Mutating a minibinder against a universal stress protein

We start with a 71-residue minibinder that lays its first helix and a neighboring strand against a universal stress protein from Burkholderiales. The target sequence may cover just one domain.

Target: MLNVLVPVDGSDASTRALKTAVDILTGKPEATLHVLAVPTPIVSGNVKRFFSEDVLQAYYQDEGSNALLPARSVLAGSPLKIKESIIAGNAAQTIKEYVEKNQIDHIVMGTRGLSALPGLVLGSVTTKVLSLVNVPVTLIK

Starting binder: EKLTRSERIQEFATERLKEIRETIRELREKYDPDVELDVEDEELDDGDLLIISYLDEDGNELERRVYPVPN

The two are predicted to dock like this:
């Protein structure tokens, strides 16, 4: 079973990475395409005074759903086996843990996320993922 | 008049979450950091403050917002 991971953040770069992963996996019905959104957690010793557990979970689901929204149009009508996940956490560390827990064979991701910074070649999340994982990573410009 | 203090705090918190989402998006577009949140409250004689600090992965402050907590 081939397990391919595409992290998404709602950016054009992550959408392009997803399109490439779909194209690469065309005709491979035994492959599973994992699409993962990683919302930033709200962590503080005082957070529960203002944000109940239910409110925080709803917030993370909304954030993840917004990140997944452009991906769903790319995936519409695809015959691929698709697993979508929303996991709040540090992005690079969460991706590393997802790779280990789900036996991911290959990551396809953008070279950067939402940044419009001129001259930036690799985003911070991408750079950290490359240092943390031991599986092949395909980077999409 | 119909809302309890708890309900007013819940509405306040909901509005802050919307603002947090937008601010994180803007900071990632501008700087490309791993944004972390540090949410604190400070109890004062005049009322409480909610302080939201947006940090990069090194702990440098990217943005700080301060909100009076409703009574």
């Amino acid at each position: 079973m081939l397990n391919v991971l595409v992290p998404v953040d709602g950016s054009d770069a992550s959408t392009r990475a997803l399109k490439t992963a779909v194209d690469i996996l065309t005709g491979k019905p035994e492959a599973t395409l994992h699409v993962l959104a990683v919302p930033t957690p709200i962590v503080s010793g005082n957070v529960k005074r203002f944000f109940s557990e239910d409110v925080l979970q709803a917030y993370y689901q909304d954030e993840g759903s917004n990140a997944l929204l452009p991906a769903r149009s790319v995936l519409a009508g695809s015959p691929l086996k698709i697993k979508e996940s929303i996991i709040a956490g540090n992005a690079a560390q969460t991706i590393k843990e997802y790779v280990e827990k789900n036996q991911i064979d290959h990551i396809v991701m953008g070279t950067r996320g939402l940044s419009a910074l001129p001259g930036l070649v690799l985003g911070s999340v991408t750079t950290k993922v490359l240092s943390l994982v031991n599986v092949p990573v395909t980077l999409i410009k | 008049e119909k809302l309890t203090r708890s309900e007013r705090i819940q509405e306040f918190a909901t509005e802050r979450l919307k603002e947090i989402r937008e601010t994180i998006r803007e900071l990632r577009e501008k700087y490309d950091p791993d944004v972390e949140l540090d949410v604190e409250d400070e109890e004062l004689d005049d009322g409480d403050l909610l302080i939201i600090s947006y940090l990069d992965e090194d702990g440098n402050e990217l943005e700080r917002r301060v909100y009076p907590v409703p009574n």

The structures are models, and every change in binding described here is a prediction that has not been measured.

Along the binder's helix, A13 rests on the target's F51, L17 on its F51 and Y59, and I24 on its T40. Binder R21 forms a salt bridge with target E63, and binder R28 hydrogen-bonds to T40. On the first strand, V39 meets the target's I42, D41 lies against its N46, and E43 pairs with its R49. Farther along, binder L50 and V69 cover target F50, while binder E57 pairs with target K128.

All mutations are in the binder. Each variant is built on, and compared with, the best design so far, which we call the template.

The first variant, E43F, underperforms in silico. The strand's glutamate supplied a salt bridge to the target's R49, and with phenylalanine there the binder has no reliable placement. An aromatic ring cannot balance the arginine's charge, which may explain the setback.

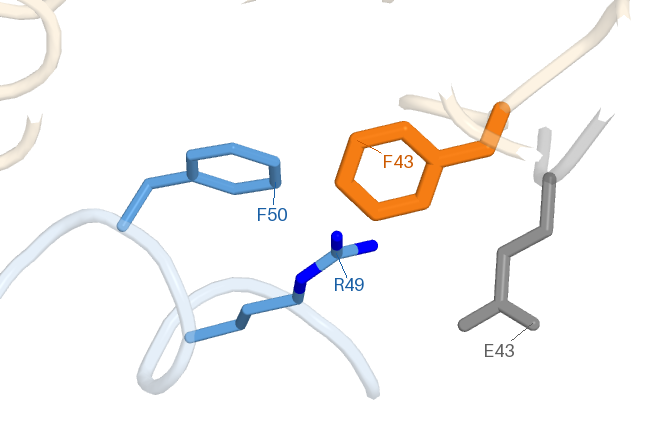
E43F near target R49 and F50, with the old side chain in gray, the new one in orange and target residues in blue. Only one of the repeated predictions is pictured each time, with dashes for its possible hydrogen bonds; the text follows the consensus of the predictions, so the two can differ.

With E29T, the calculation sees essentially no difference. Neither glutamate nor threonine at this helix position keeps a lasting contact with the target. Binder A13 picks up the target's F50, but the template stays.

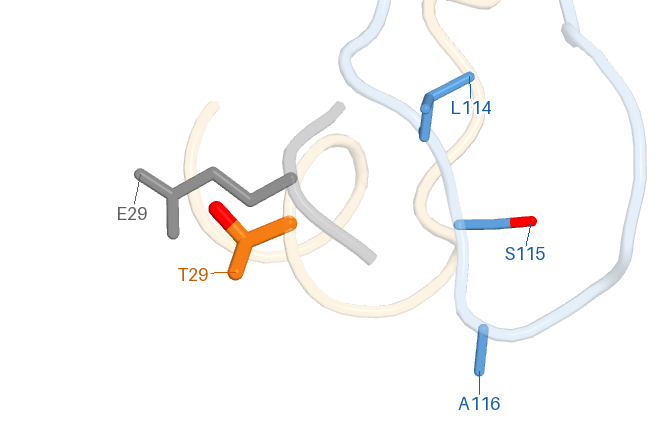
E29T near target L114, S115 and A116.

L37Y is expected to be a weaker binder. The leucine, on the first strand, only grazes the target's T40 and P41, and the tyrosine variant finds no convincing pose. Perhaps there is too little room for a large ring with a polar tip.

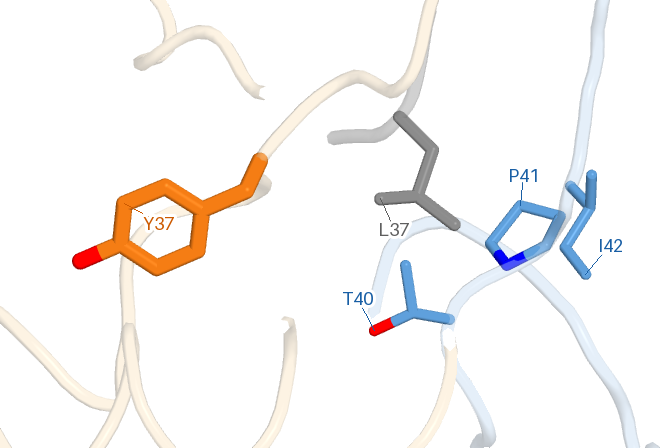
L37Y near target T40, P41 and I42.

A13L together with L37K is strongly disfavored by the calculation. One mutation enlarges the helix residue resting on target F51, and the other brings a charge close to target T40 and P41. The complex can no longer be modelled with confidence. Crowding and a poorly accommodated charge are both plausible, and we cannot separate them.

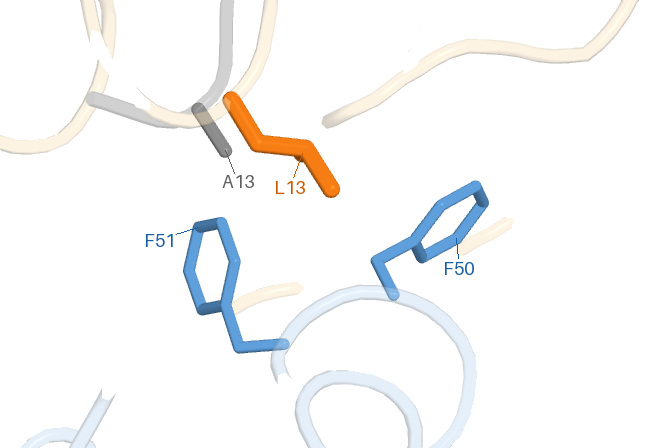
A13L near target F50 and F51.

The pair D32L and D34Y underperforms the template in silico. These aspartates sit in the loop before the first strand, D32 brushing the target's S115 and D34 its S124 and V125. With both replaced by larger, uncharged residues, the pose becomes uncertain. Such light contacts do little to explain the loss, though aspartates often help shape a loop.

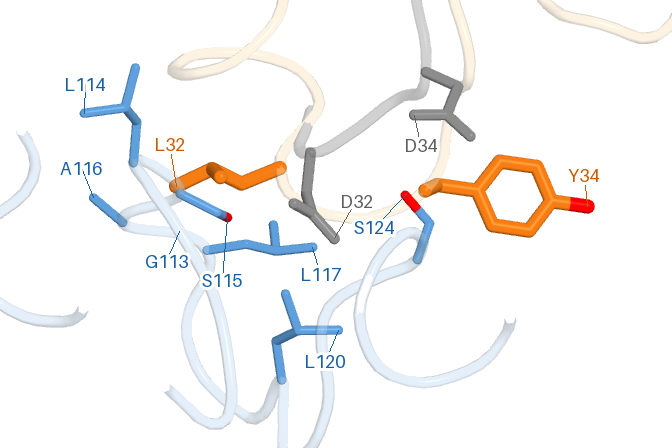
D32L and D34Y beside target G113 to L117, L120 and S124.

E36T leaves predicted binding about where it was. Glutamate and threonine alike make only glancing contact with the target's N90, so this strand position seems to need neither the length nor the charge.

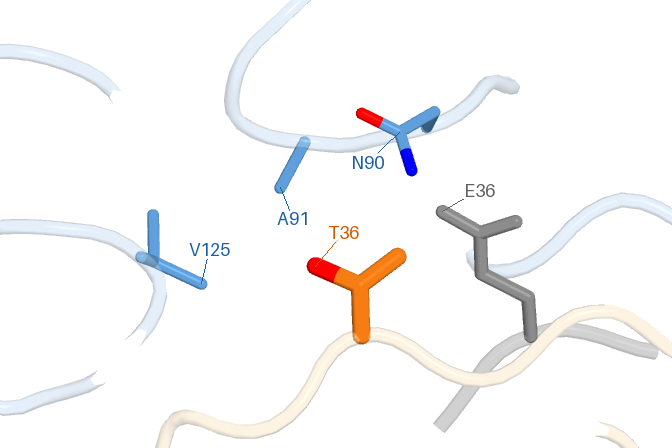
E36T near target N90, A91 and V125.

For D41F, the result is again roughly a tie in silico. The aspartate lay against target N46, whereas the phenylalanine settles on R49 and F50, and the binder shifts. Its I9 reaches target F50, and its Q10 lies against R49 and hydrogen-bonds to that residue's backbone. In exchange, binder I24 leaves T40, V69 leaves F50, and the E43 salt bridge breaks. The gains and losses appear to cancel.

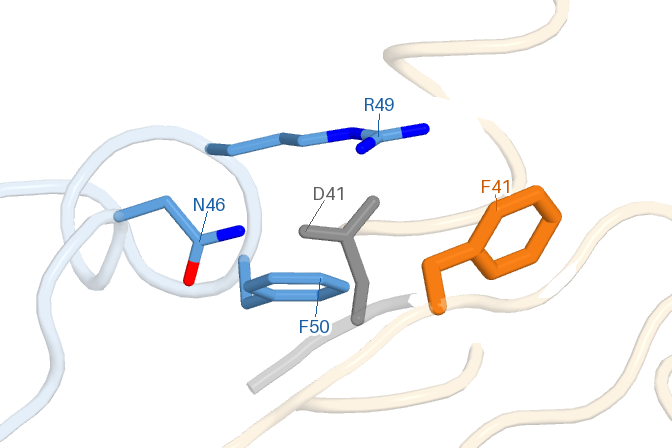
D41F with target N46, R49 and F50.

The calculation disfavors A13F combined with D34N. A bulky ring replaces the helix alanine against target F51, while the loop residue near target S124 and V125 loses its charge. No dependable pose emerges. Both variants that enlarge A13 have now fared poorly, suggesting a tight fit, but each carries a second mutation.

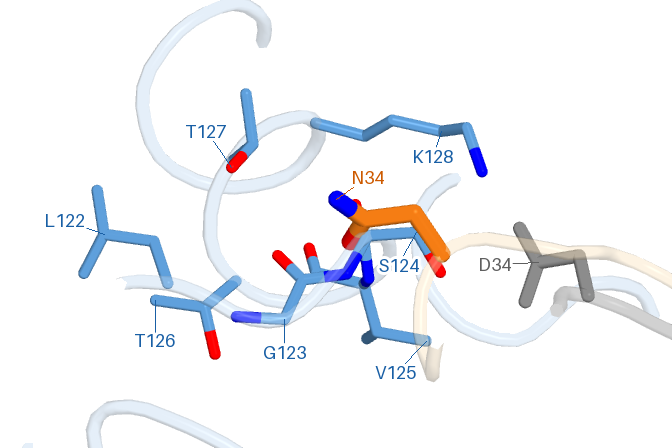
D34N near the target stretch from L122 to K128.

E57D is expected to bind about as well as the template. The shorter loop residue keeps the salt bridge to target K128 but no longer lies along the lysine. Elsewhere, binder A13 gains target F50 and binder D41 loses target N46. Either acid seems adequate.

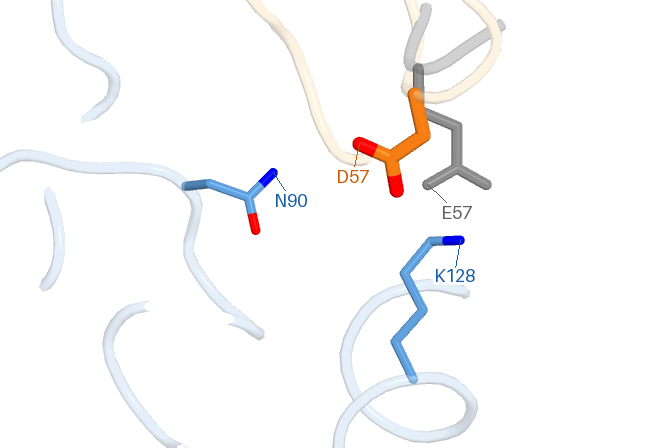
E57D with target N90 and K128.

V35G is predicted to be a much weaker binder. This valine, in the loop leading into the first strand, has no persistent target contact, yet with glycine the binder loses any well-defined placement. The contacts offer no explanation, although glycine may make the loop too flexible in this setting.

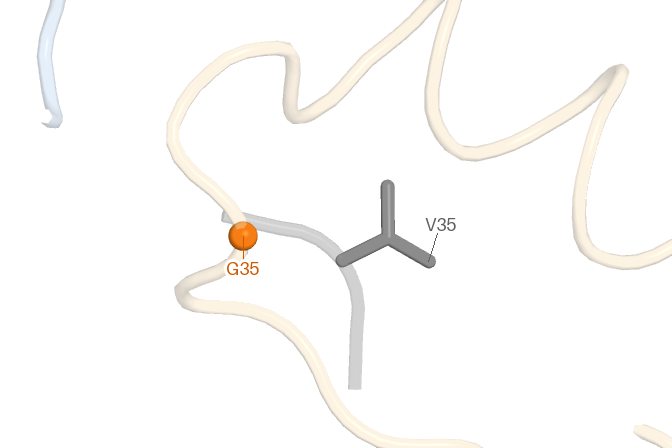
V35G, with no target residue close enough to be drawn.

T23M outperforms the template in silico. Neither side chain at this helix position holds a contact with the target, so the effect is presumably indirect. Methionine suits a helix better than threonine does, and may steady the fold. Binder D34 gains a hydrogen bond to target N90, while binder D41 lets go of N46. This variant becomes the template.

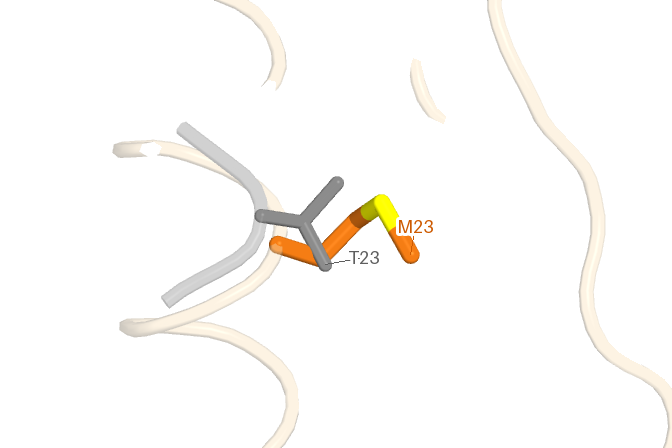
T23M, with no target residue close enough to be drawn.

Now V35G is paired with L37I, and the calculation strongly favors the result. In the template, V35 skims the target's T40 and L37 rests on its I42. The glycine skims T40 and P41, while the isoleucine keeps the I42 contact and adds backbone-to-backbone hydrogen bonds with target P41 and V43. Binder D34 settles against N90 and bonds to it through its backbone, and binder Q10 bonds to the backbone of target K48. Binder R28 gives up its hydrogen bond to T40.

Isoleucine branches next to the backbone and prefers an extended strand, so it may help the two chains pair, with glycine letting the loop adjust. But L37I has not been tried alone, and V35G did badly before M23 and I37 were present, so the credit belongs to the combination. Both mutations enter the template.

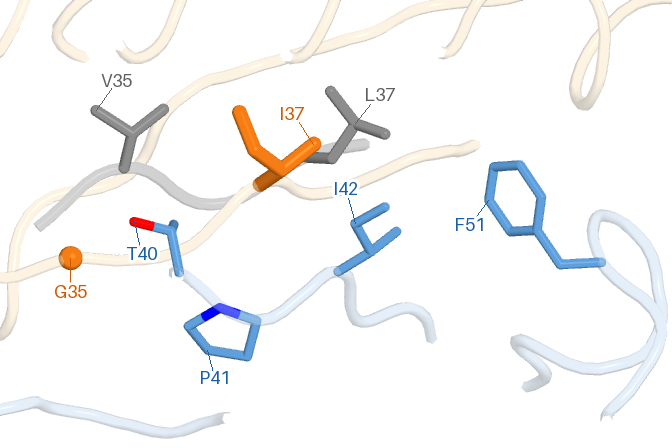
V35G and L37I with target T40, P41, I42 and F51.

I37L with D38L underperforms by a wide margin in silico. Leucine at 37 loses the backbone bonds to target P41 and V43 and the contact with I42, and merely brushes T40. Next to it, L38 lies on target V43, which the aspartate only skimmed, and binder V39 gains I42. However, binder Q10 and D34 lose their bonds to K48 and N90, and binder T14 leaves target V55. The lost strand pairing is a likely cause, though two residues have changed.

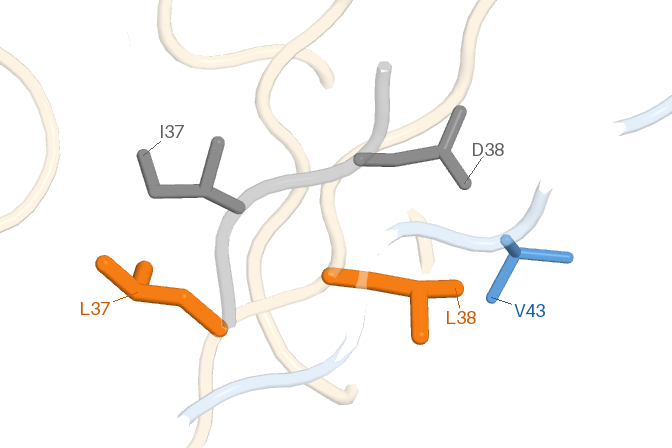
I37L and D38L beside target V43.

E36S is expected to be a stronger binder. In this template the strand's glutamate lies against target P41 and V43, and serine touches the same residues, so the contacts do not account for the gain. A small, neutral residue may simply sit more easily beside these nonpolar side chains. We carry E36S forward.

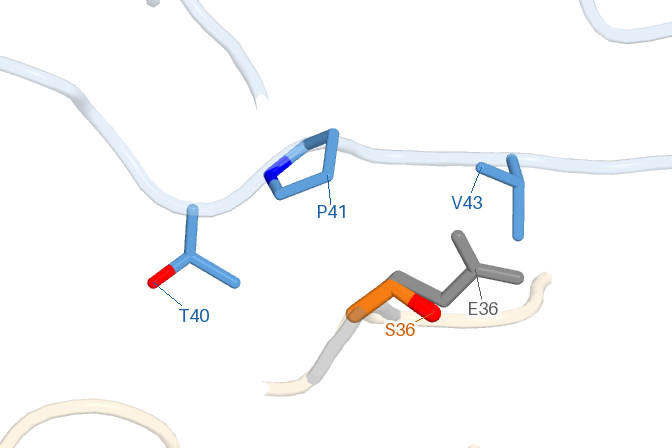
E36S with target T40, P41 and V43.

T14M with D38I is neither favored nor disfavored by the calculation. On the helix, T14 lightly touches the target's F50, F51 and V55, and methionine retains only a light touch on V55. On the strand, I38 makes firmer contact with target V43 than the aspartate did. Binder F12 and V69 gain F50, and binder D48 pairs with R49, but binder Q10 loses K48 and F50, and S36 loses P41. It looks like an even trade, and the template stands.

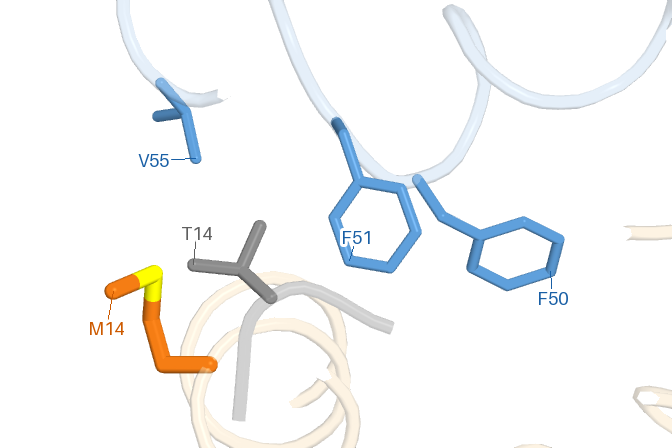
T14M near target F50, F51 and V55.

Combining L17P and D41A gives a far weaker predicted binder. L17 nestled against the target's F51 and Y59, while proline keeps no regular contact and is apt to distort the helix. D41, which in this template lies on target R49 and F50 and forms a salt bridge with R49, becomes an alanine touching only F50. Binder E43 takes up a bridge to R49 and T14 gains F51, but I20 leaves target I42 and D34 leaves V125. Proline is the natural suspect, although its effect is not isolated.

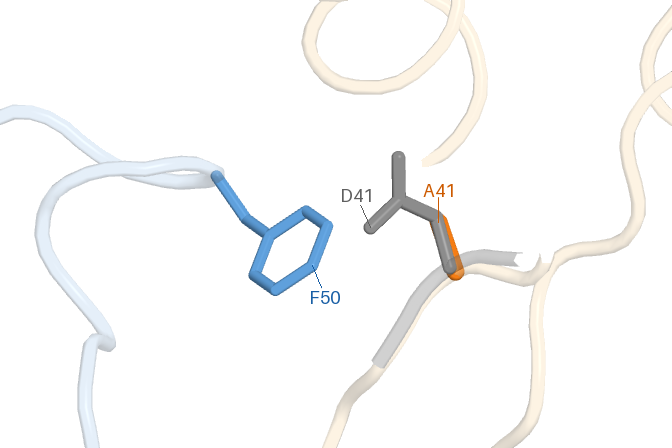
D41A beside target F50.

P33V makes no appreciable difference in silico. Both loop residues just brush the target's S124. Binder F12, I20 and D32 gain contacts with target F50, F51 and L120, respectively, while Q10 loses K48 and F50, and S36 loses V43. The loop apparently tolerates either residue, and we keep the proline.

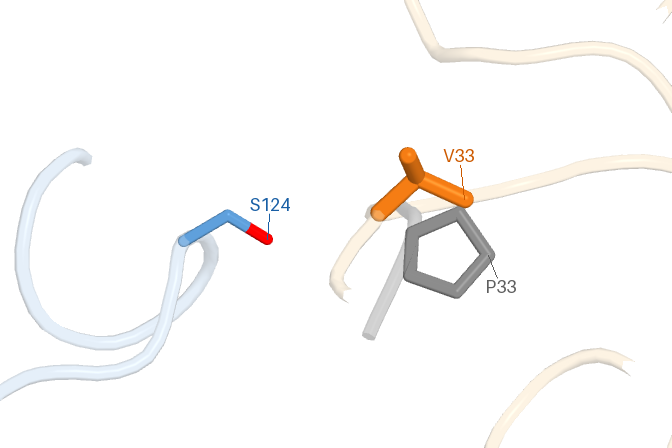
P33V beside target S124.

R28M together with I37L is heavily disfavored by the calculation. In the template, the helix's R28 forms a salt bridge with target D9 and lies against L114, whereas methionine only skims T40, L114 and S115. Leucine at 37 again loses the backbone pairing and the I42 contact. Binder E29 gains L114, and binder E57 stops lying along K128. Both variants that restore leucine lose the pairing, which points toward isoleucine as its support, though the missing salt bridge may contribute here too.

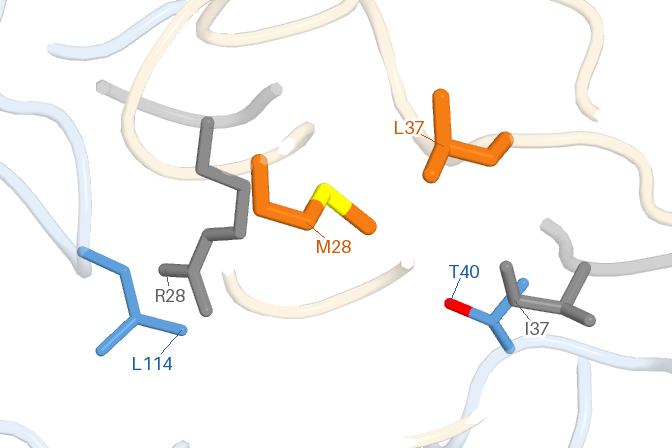
R28M and I37L near target T40 and L114.

The best design overall is therefore the E36S variant, which carries T23M, V35G, E36S and L37I. It is expected to be a much stronger binder than the starting design, and its interface is modelled with confidence.

Final binder: EKLTRSERIQEFATERLKEIREMIRELREKYDPDGSIDVEDEELDDGDLLIISYLDEDGNELERRVYPVPN

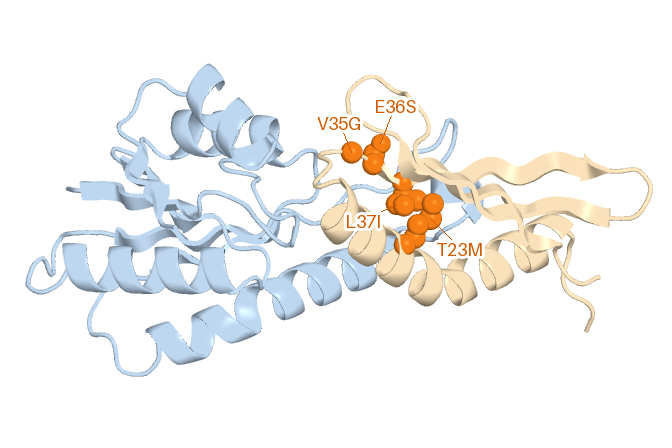
The final complex, with the target in pale blue, the binder in pale orange and the side chains that differ from the start as orange spheres.

So what does this target want? The predictions favor a strand that pairs with its backbone at P41 and V43, through binder I37 and V39. That goes with isoleucine at 37, glycine at 35 in its company, and a small serine at 36. They also favor methionine at 23, away from the interface.

The favored design covers the target's F50, F51 and Y59 with mostly nonpolar side chains, including binder I9, A13, L17, V39 and L50, while I20 and I24 meet target I42 and T40. Around these, it matches charges: binder R21 with target E63, R28 with D9, D41 with R49, and D34 and E57 with K128. D32 and D34 also hydrogen-bond to the target's backbone, at S124 and at A91 and A92. Position 57 appears to accept either acid.

The calculations argue against tyrosine at 37, phenylalanine at 43, and glycine at 35 on its own, all as tested in the starting design. With less certainty, because these mutations came in pairs, they discourage bulk at 13, proline at 17, lysine or a return to leucine at 37, and removing the charges at 28, 32 and 34. Extra nonpolar contact alone, as at 38 and 41, brings no predicted gain in the variants tried.